Interviewer: The target is a DUF6762 family protein from Clostridiaceae: MMEETTVILMERNKETGYLEKEINSYTLQENGNLVDGIYLVKENDTEIIHLKLTTDRDVEDSEFDAIYDNYNGEEFGEMITSIEEVDDTYNPTWEVVFPFIENRDIFQNKLQEVLNKHKEILDESEKITAEA

The starting binder is a nanobody: QVQLQESGGGLVQAGGSLRLSCAASGRTISNYDMGWFRQAPGKEREFVAAVKPNGLIMYYADSVKGRFTISRDNAKNTVFLQMNSLKPEDTAVYYCAGRLSRPLTNTEELYDYWGKGTQVTVSS

Predicted structure:
């Protein structure tokens, strides 16, 4: 099943916290329903992506902590710089950080790869959680 | 409780454009997934488009992608559907729908609040 998702990338102003400058828009061919948010932040001379990724269903309270515990973020490898759990969310949510790529097509492919890897890791975590 | 009221429907020639609005009241929709669905006579209601609370992540049915644009103005508690390059098969009653944000935005069973609909008729 093909689902198309349009994502608008904005630059977040560090001082105000507002999303102020539109950078580009991207089309995700699959797994776009897992994106909870994305923005760019300038850090000195670098541009850094913050991407929030979540689940593809409502997670029961009894599963919530186990899904985090079984989620192996190390499987992202060199695709990302860091990953952290996001506190106080309705469903388990992760924030991944990686450098921006100015070439539109290359960055769009990178986003799709990160998203697909997240889906793989999430599916394995949910499988392990369900078997426990 | 959220109350939704659509407007902007009407009769338009094929190839034309319309802009639908959905005014929400009773509660701010700033934390809501908002969507548009449509139903032609004798057919099941089908997904058209949805937008996440921040207005920056949008989903479109294959039949409307490239032609329709969903957007929202949280300050005005309003959702929009810009419909360009309209075709006779776009003829339907268009419904605005909403729910607290969560996954799977294209399934009507997950939407809690519905407007009464606005008719769009596209003549050939």
């Amino acid at each position: 099943m093909m689902e198309e998702t349009t994502v608008i990338l904005m630059e977040r102003n560090k001082e105000t916290g507002y999303l102020e400058k539109e950078i580009n828009s991207y089309t995700l061919q699959e797994n776009g329903n897992l994106v909870d948010g994305i923005y760019l932040v300038k850090e000195n001379d670098t541009e850094i992506i913050h991407l929030k990724l979540t689940t593809d269903r409502d997670v029961e309270d009894s599963e919530f902590d186990a899904i985090y515990d079984n989620y192996n973020g190390e499987e992202f490898g060199e695709m990302i710089t860091s990953i952290e759990e996001v506190d106080d969310t309705y469903n388990p949510t992760w924030e991944v950080v990686f450098p921006f790529i100015e070439n539109r097509d290359i960055f769009q492919n990178k986003l799709q790869e990160v998203l697909n890897k997240h889906k793989e890791i999430l599916d394995e975590s949910e499988k392990i959680t369900a078997e426990a | 409780q959220v109350q939704l009221q659509e407007s902007g429907g009407g009769l338009v020639q094929a190839g034309g454009s319309l802009r639908l609005s959905c005014a929400a009241s009773g509660r701010t929709i700033s934390n809501y997934d908002m969507g548009w669905f449509r139903q032609a006579p004798g057919k099941e209601r089908e997904f058209v488009a949805a937008v996440k609370p921040n207005g920056l992540i949008m989903y479109y049915a294959d039949s409307v992608k490239g032609r329709f644009t969903i957007s929202r103005d949280n300050a005005k508690n309003t959702v929009f559907l810009q419909m360009n390059s309209l075709k006779p098969e776009d003829t339907a009653v268009y419904y605005c729908a909403g729910r607290l944000s969560r996954p799977l935005t294209n399934t009507e069973e997950l939407y809690d609040y519905w407007g009464k609909g606005t008719q769009v008729t596209v003549s050939s």

Designer: All structures and effects on binding here are computed predictions, not measurements.

Interviewer: Numbering sequentially along each chain, what's the likely effect of I57H in the binder's CDR2 loop?

Designer: A predicted loss in binding. Binder I57 rests against target V7 and V35, whereas the mutant cannot be placed reliably. Polar histidine probably suits that hydrophobic patch poorly.

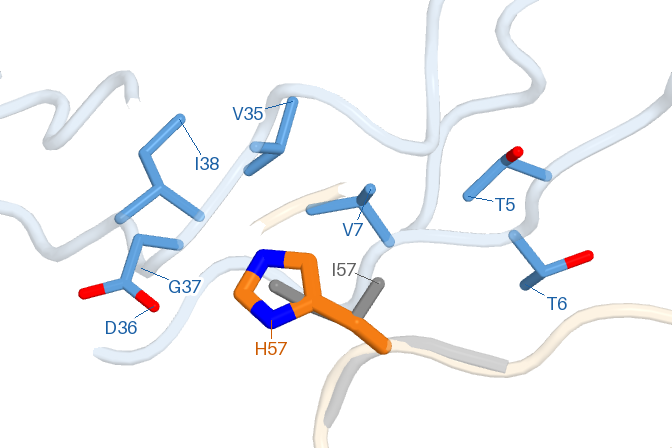
I57H overlaid on the earlier pose, with the old side chain gray, the new one orange and target residues, including V7 and V35, blue. Only one of the repeated predictions is pictured each time, with dashes for its possible hydrogen bonds; the discussion ignores those that don't recur across predictions.

Interviewer: Does L56R/R102T raise, lower or preserve binding?

Designer: It's predicted to lower it. Binder L56 touches target I8 and M10, with a backbone hydrogen bond to I8, and binder R102 forms a salt bridge with target D58. The mutant's placement is uncertain. Adding charge at the hydrophobic patch or removing the salt bridge could each be responsible.

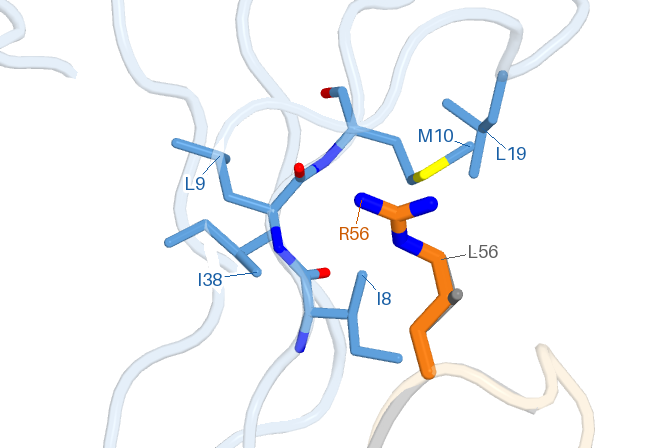
L56R overlaid on the earlier pose, near target I8, M10 and L19.

Interviewer: Which binds more strongly, P103E in CDR3 or the starting design?

Designer: The starting design, by prediction. Binder P103 lies against target T55 and D56, and no dependable arrangement emerges with glutamate. Its negative charge may be unwelcome beside target D56 and D58.

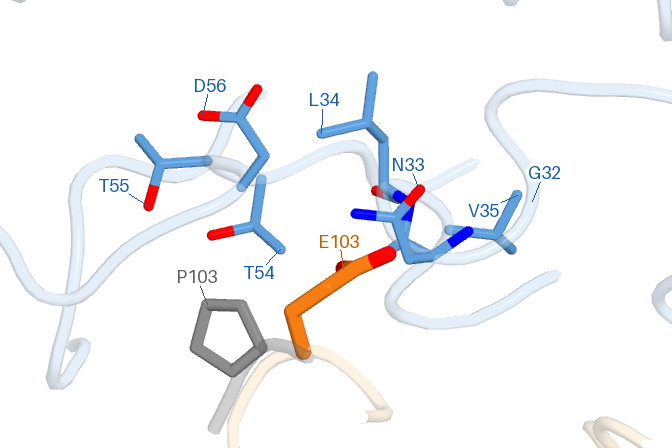
P103E overlaid on the earlier pose, near target N33, T55 and D56.

Interviewer: What's the likely effect of Y59T in CDR2?

Designer: A predicted gain in binding, so this becomes the working design. Tyrosine touches target T5, G32 and N33, hydrogen bonding to the G32 backbone. Threonine instead meets target E3 and hydrogen bonds to T5, while binder N106 also gains contact with E3. The smaller side chain may let the binder settle against this target strand.

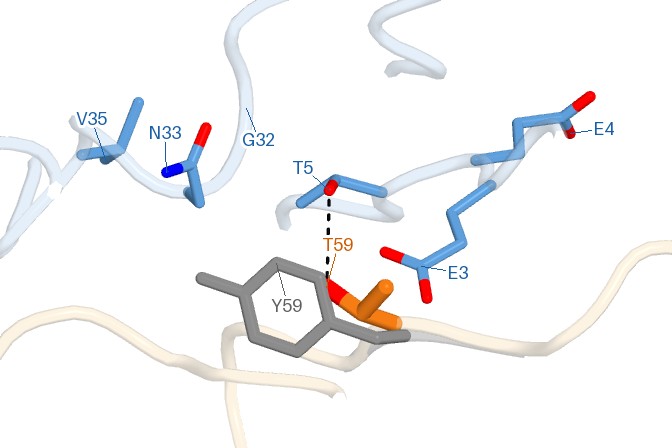
Y59T with target E3, T5, G32 and N33.

Interviewer: Does T59K/N106K raise, lower or preserve binding?

Designer: It lowers predicted binding sharply. Binder T59 and N106, the latter in CDR3, both touch target E3, and they hydrogen bond to T5 and E3 respectively. The mutant has no trustworthy placement. Lysines might seem suited to a glutamate, but their length may disrupt these close contacts. Neither replacement can be blamed alone.

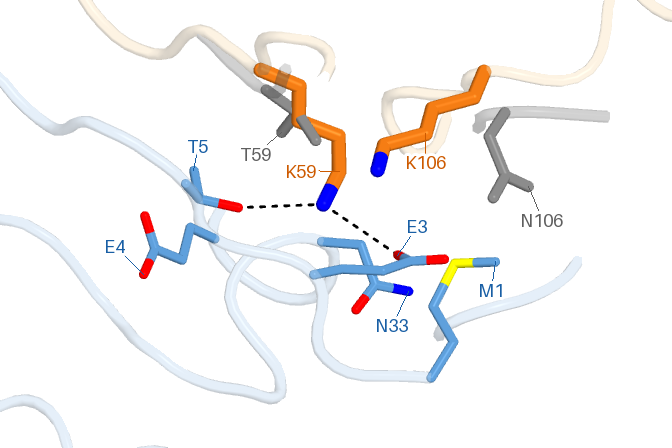
T59K/N106K with target E3, E4 and T5.

Interviewer: How does N31G/L110A rank against the working design?

Designer: The mutant is predicted to bind more strongly, and both replacements carry forward. Neither position, in CDR1 and CDR3 respectively, has a stable target contact before or after. Salt bridges from binder K52 to target D36 and binder R99 to target D58 actually disappear, so the contacts don't explain the gain.

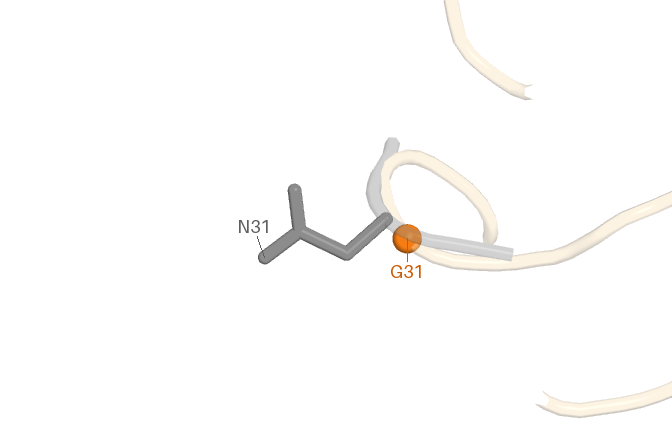
N31G, with no target residue near enough to draw.

Interviewer: What's the likely effect of restoring tyrosine with T59Y?

Designer: Binding is predicted to weaken, so threonine stays. Tyrosine touches target T5 and N33 but gives up the E3 contact and the hydrogen bond to T5, which seem to matter more than a large ring's extra surface.

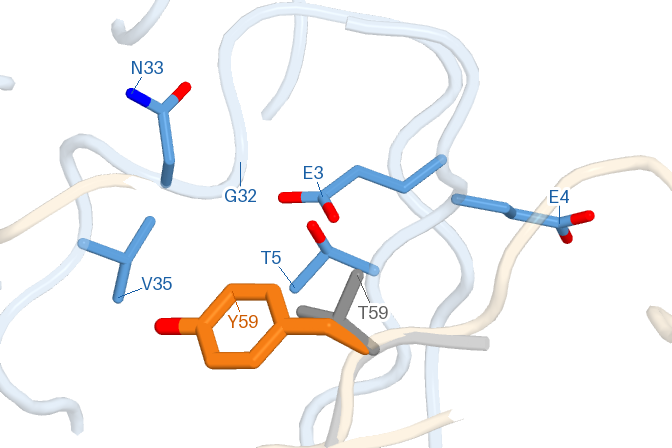
T59Y with target E3, T5 and N33.

Interviewer: Does L56R/L104N strengthen, weaken or preserve binding?

Designer: It's predicted to weaken it greatly. Binder L56 sits against target I8 and M10, and binder L104, in CDR3, against target R57. With both leucines replaced, no convincing complex emerges. Both mutants containing L56R fare badly, suggesting that position prefers a hydrophobic residue, though neither isolates it.

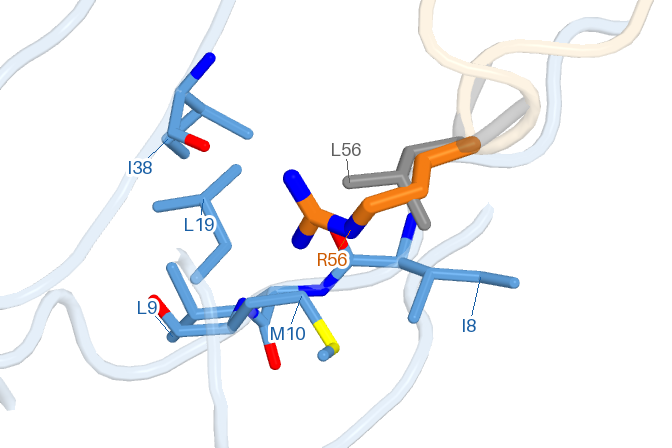
L56R superimposed on the earlier pose, beside target I8 and M10.

Interviewer: Which binds more strongly, T59N or the working design?

Designer: The working design is expected to. Asparagine touches target T5 and keeps a hydrogen bond to it, but loses E3. That bond alone seems insufficient, and threonine's compact, branched shape may matter too.

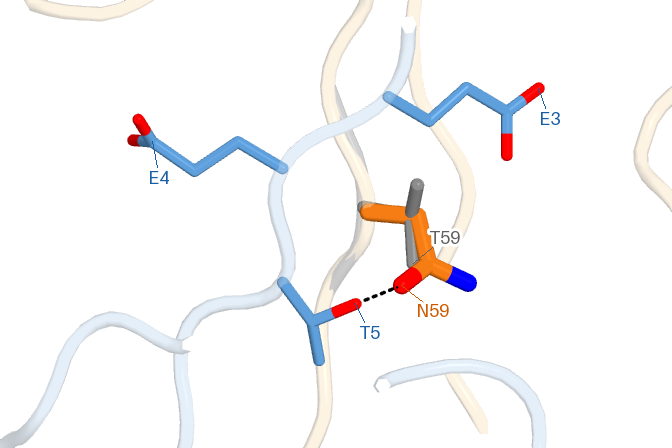
T59N with target E3, E4 and T5.

Interviewer: What's the likely effect of M58F/L100F?

Designer: A large loss in computed binding. In CDR2, binder F58 keeps methionine's backbone hydrogen bond to target T6 and its contacts with T6 and I8. In CDR3, binder F100 grazes target Y90, where leucine has no lasting contact. Binder K52 even regains its salt bridge to target D36, and binder I57 reaches target G37. These contacts don't account for the loss, and either replacement could cause it.

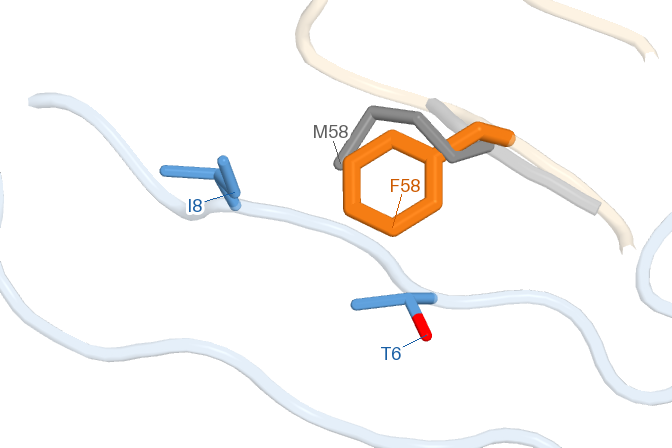
M58F with target T6 and I8.

Interviewer: Does M58H raise, lower or preserve binding?

Designer: It lowers it in the prediction. The backbone hydrogen bond to target T6 survives, but the packing against T6 and I8 goes. Flexible, nonpolar methionine probably covers this strand better than histidine can.

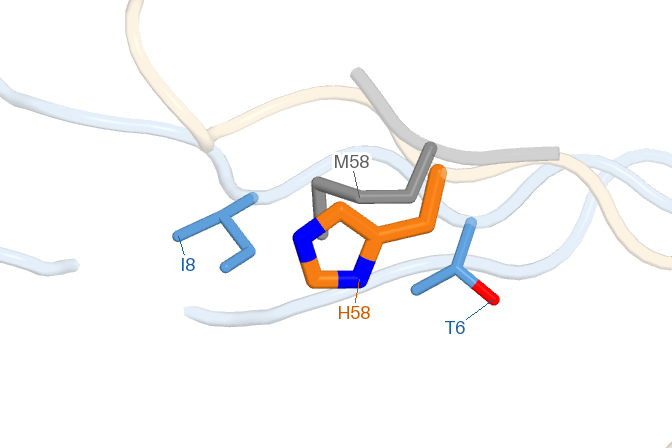
M58H with target T6 and I8.

Interviewer: How does P103T rank against the working design?

Designer: The mutant is predicted to be stronger and becomes the working design. Proline lies against target T54 and T55, whereas threonine touches target N33 and hydrogen bonds to the T55 backbone. Proline cannot donate such a bond, which may explain the gain. Binder K52 also recovers its salt bridge with target D36, and binder I57 adds contact with target G37.

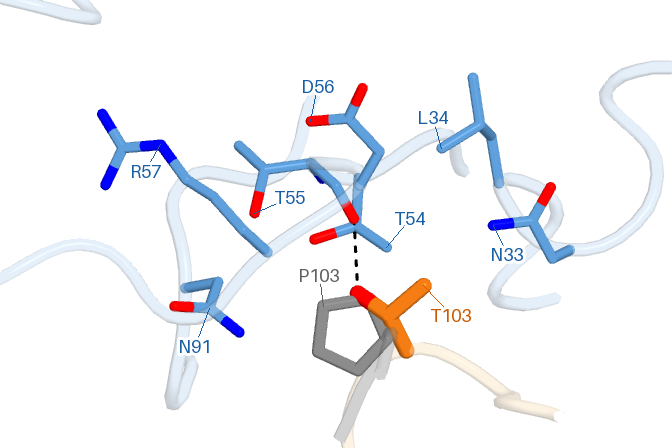
P103T with target N33, T54 and T55.

Interviewer: In this background, what's the likely effect of T59Y?

Designer: A steep drop in predicted binding. Threonine holds target E3 and T5, while the tyrosine mutant cannot be positioned with any certainty. The ring may be too bulky for the way the binder now sits.

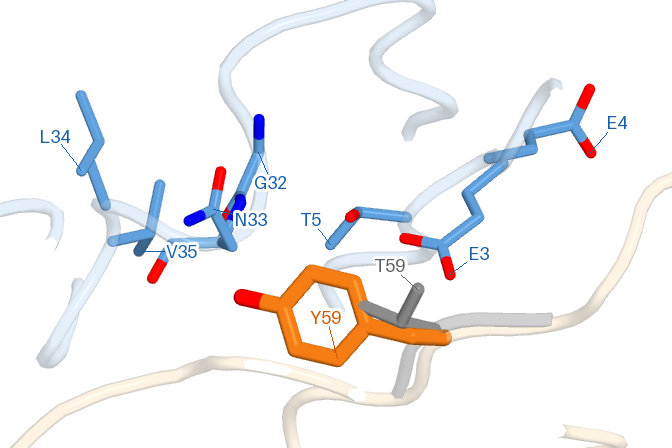
T59Y overlaid on the earlier pose, near target E3, T5 and N33.

Interviewer: Does I57V raise, lower or preserve binding?

Designer: It roughly preserves predicted binding, and the working design keeps isoleucine. Valine retains target V7 and V35 while losing G37, suggesting that the hydrophobic contact with the valines is what counts.

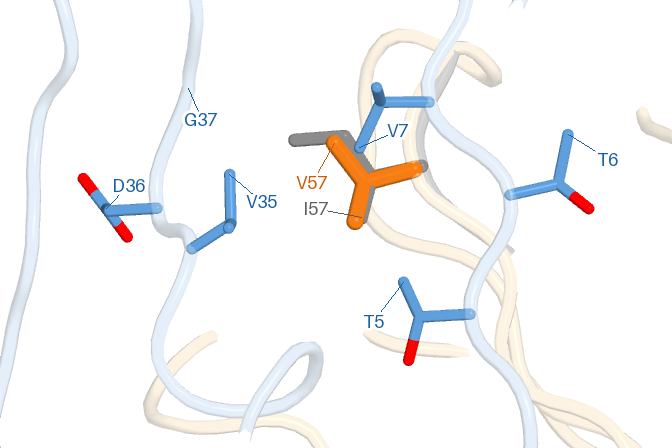
I57V with target V7, V35 and G37.

Interviewer: Which binds more strongly, T103D or the working design?

Designer: The working design, by a wide predicted margin. Aspartate loses target N33 and the hydrogen bond to T55, finding no stable partner. Binder L104 gains contact with target R57, but binder K52 and I57 lose target D36 and G37 respectively. As with glutamate here, repulsion from the acidic surface is plausible.

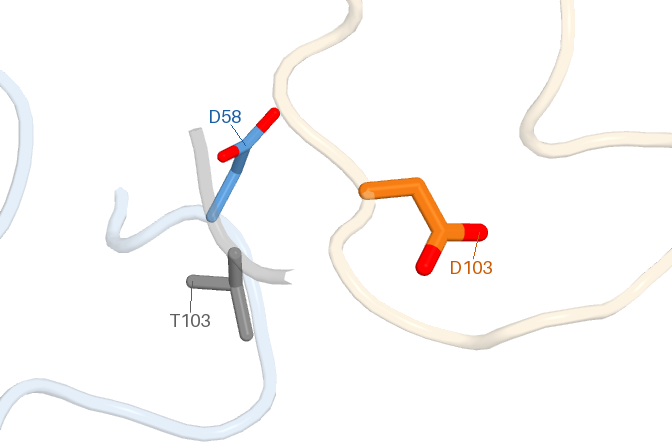
T103D near target D58, with the old binder overlaid on the new pose.

Interviewer: Which design comes out best overall?

Designer: The one carrying N31G/Y59T/P103T/L110A, with a confidently modelled interface and far better predicted binding than the start: QVQLQESGGGLVQAGGSLRLSCAASGRTISGYDMGWFRQAPGKEREFVAAVKPNGLIMTYADSVKGRFTISRDNAKNTVFLQMNSLKPEDTAVYYCAGRLSRTLTNTEEAYDYWGKGTQVTVSS

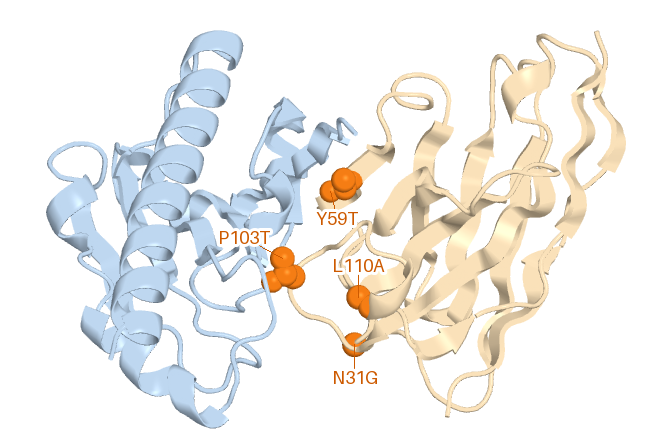
The final complex, with the target pale blue, the binder pale orange and side chains that differ from the start as orange spheres.

Interviewer: What does this target want from a binder?

Designer: The predictions favor CDR2 and the adjoining framework running along the target's N-terminal stretch, with binder L56, M58, Y60 and D62 making backbone hydrogen bonds to target I8, T6, E4 and M2 respectively. They favor nonpolar side chains at binder positions 56 to 58: leucine, then isoleucine or valine, then methionine. Small, hydrogen-bonding threonine does best among the residues tried at binder 59 and 103.

Around that core, binder F47 and N106 meet target E3, and positive side chains pair with target acids: binder K65 with E4, K52 with D36, and R99 and R102 with D58. An extra salt bridge doesn't guarantee a gain, however.

The predictions argue against histidine at binder 57 or 58, tyrosine or asparagine at 59, and acidic residues at 103. Paired replacements also cast suspicion on arginine at 56, lysines at 59 and 106, and phenylalanines at 58 and 100, although their separate effects remain unknown.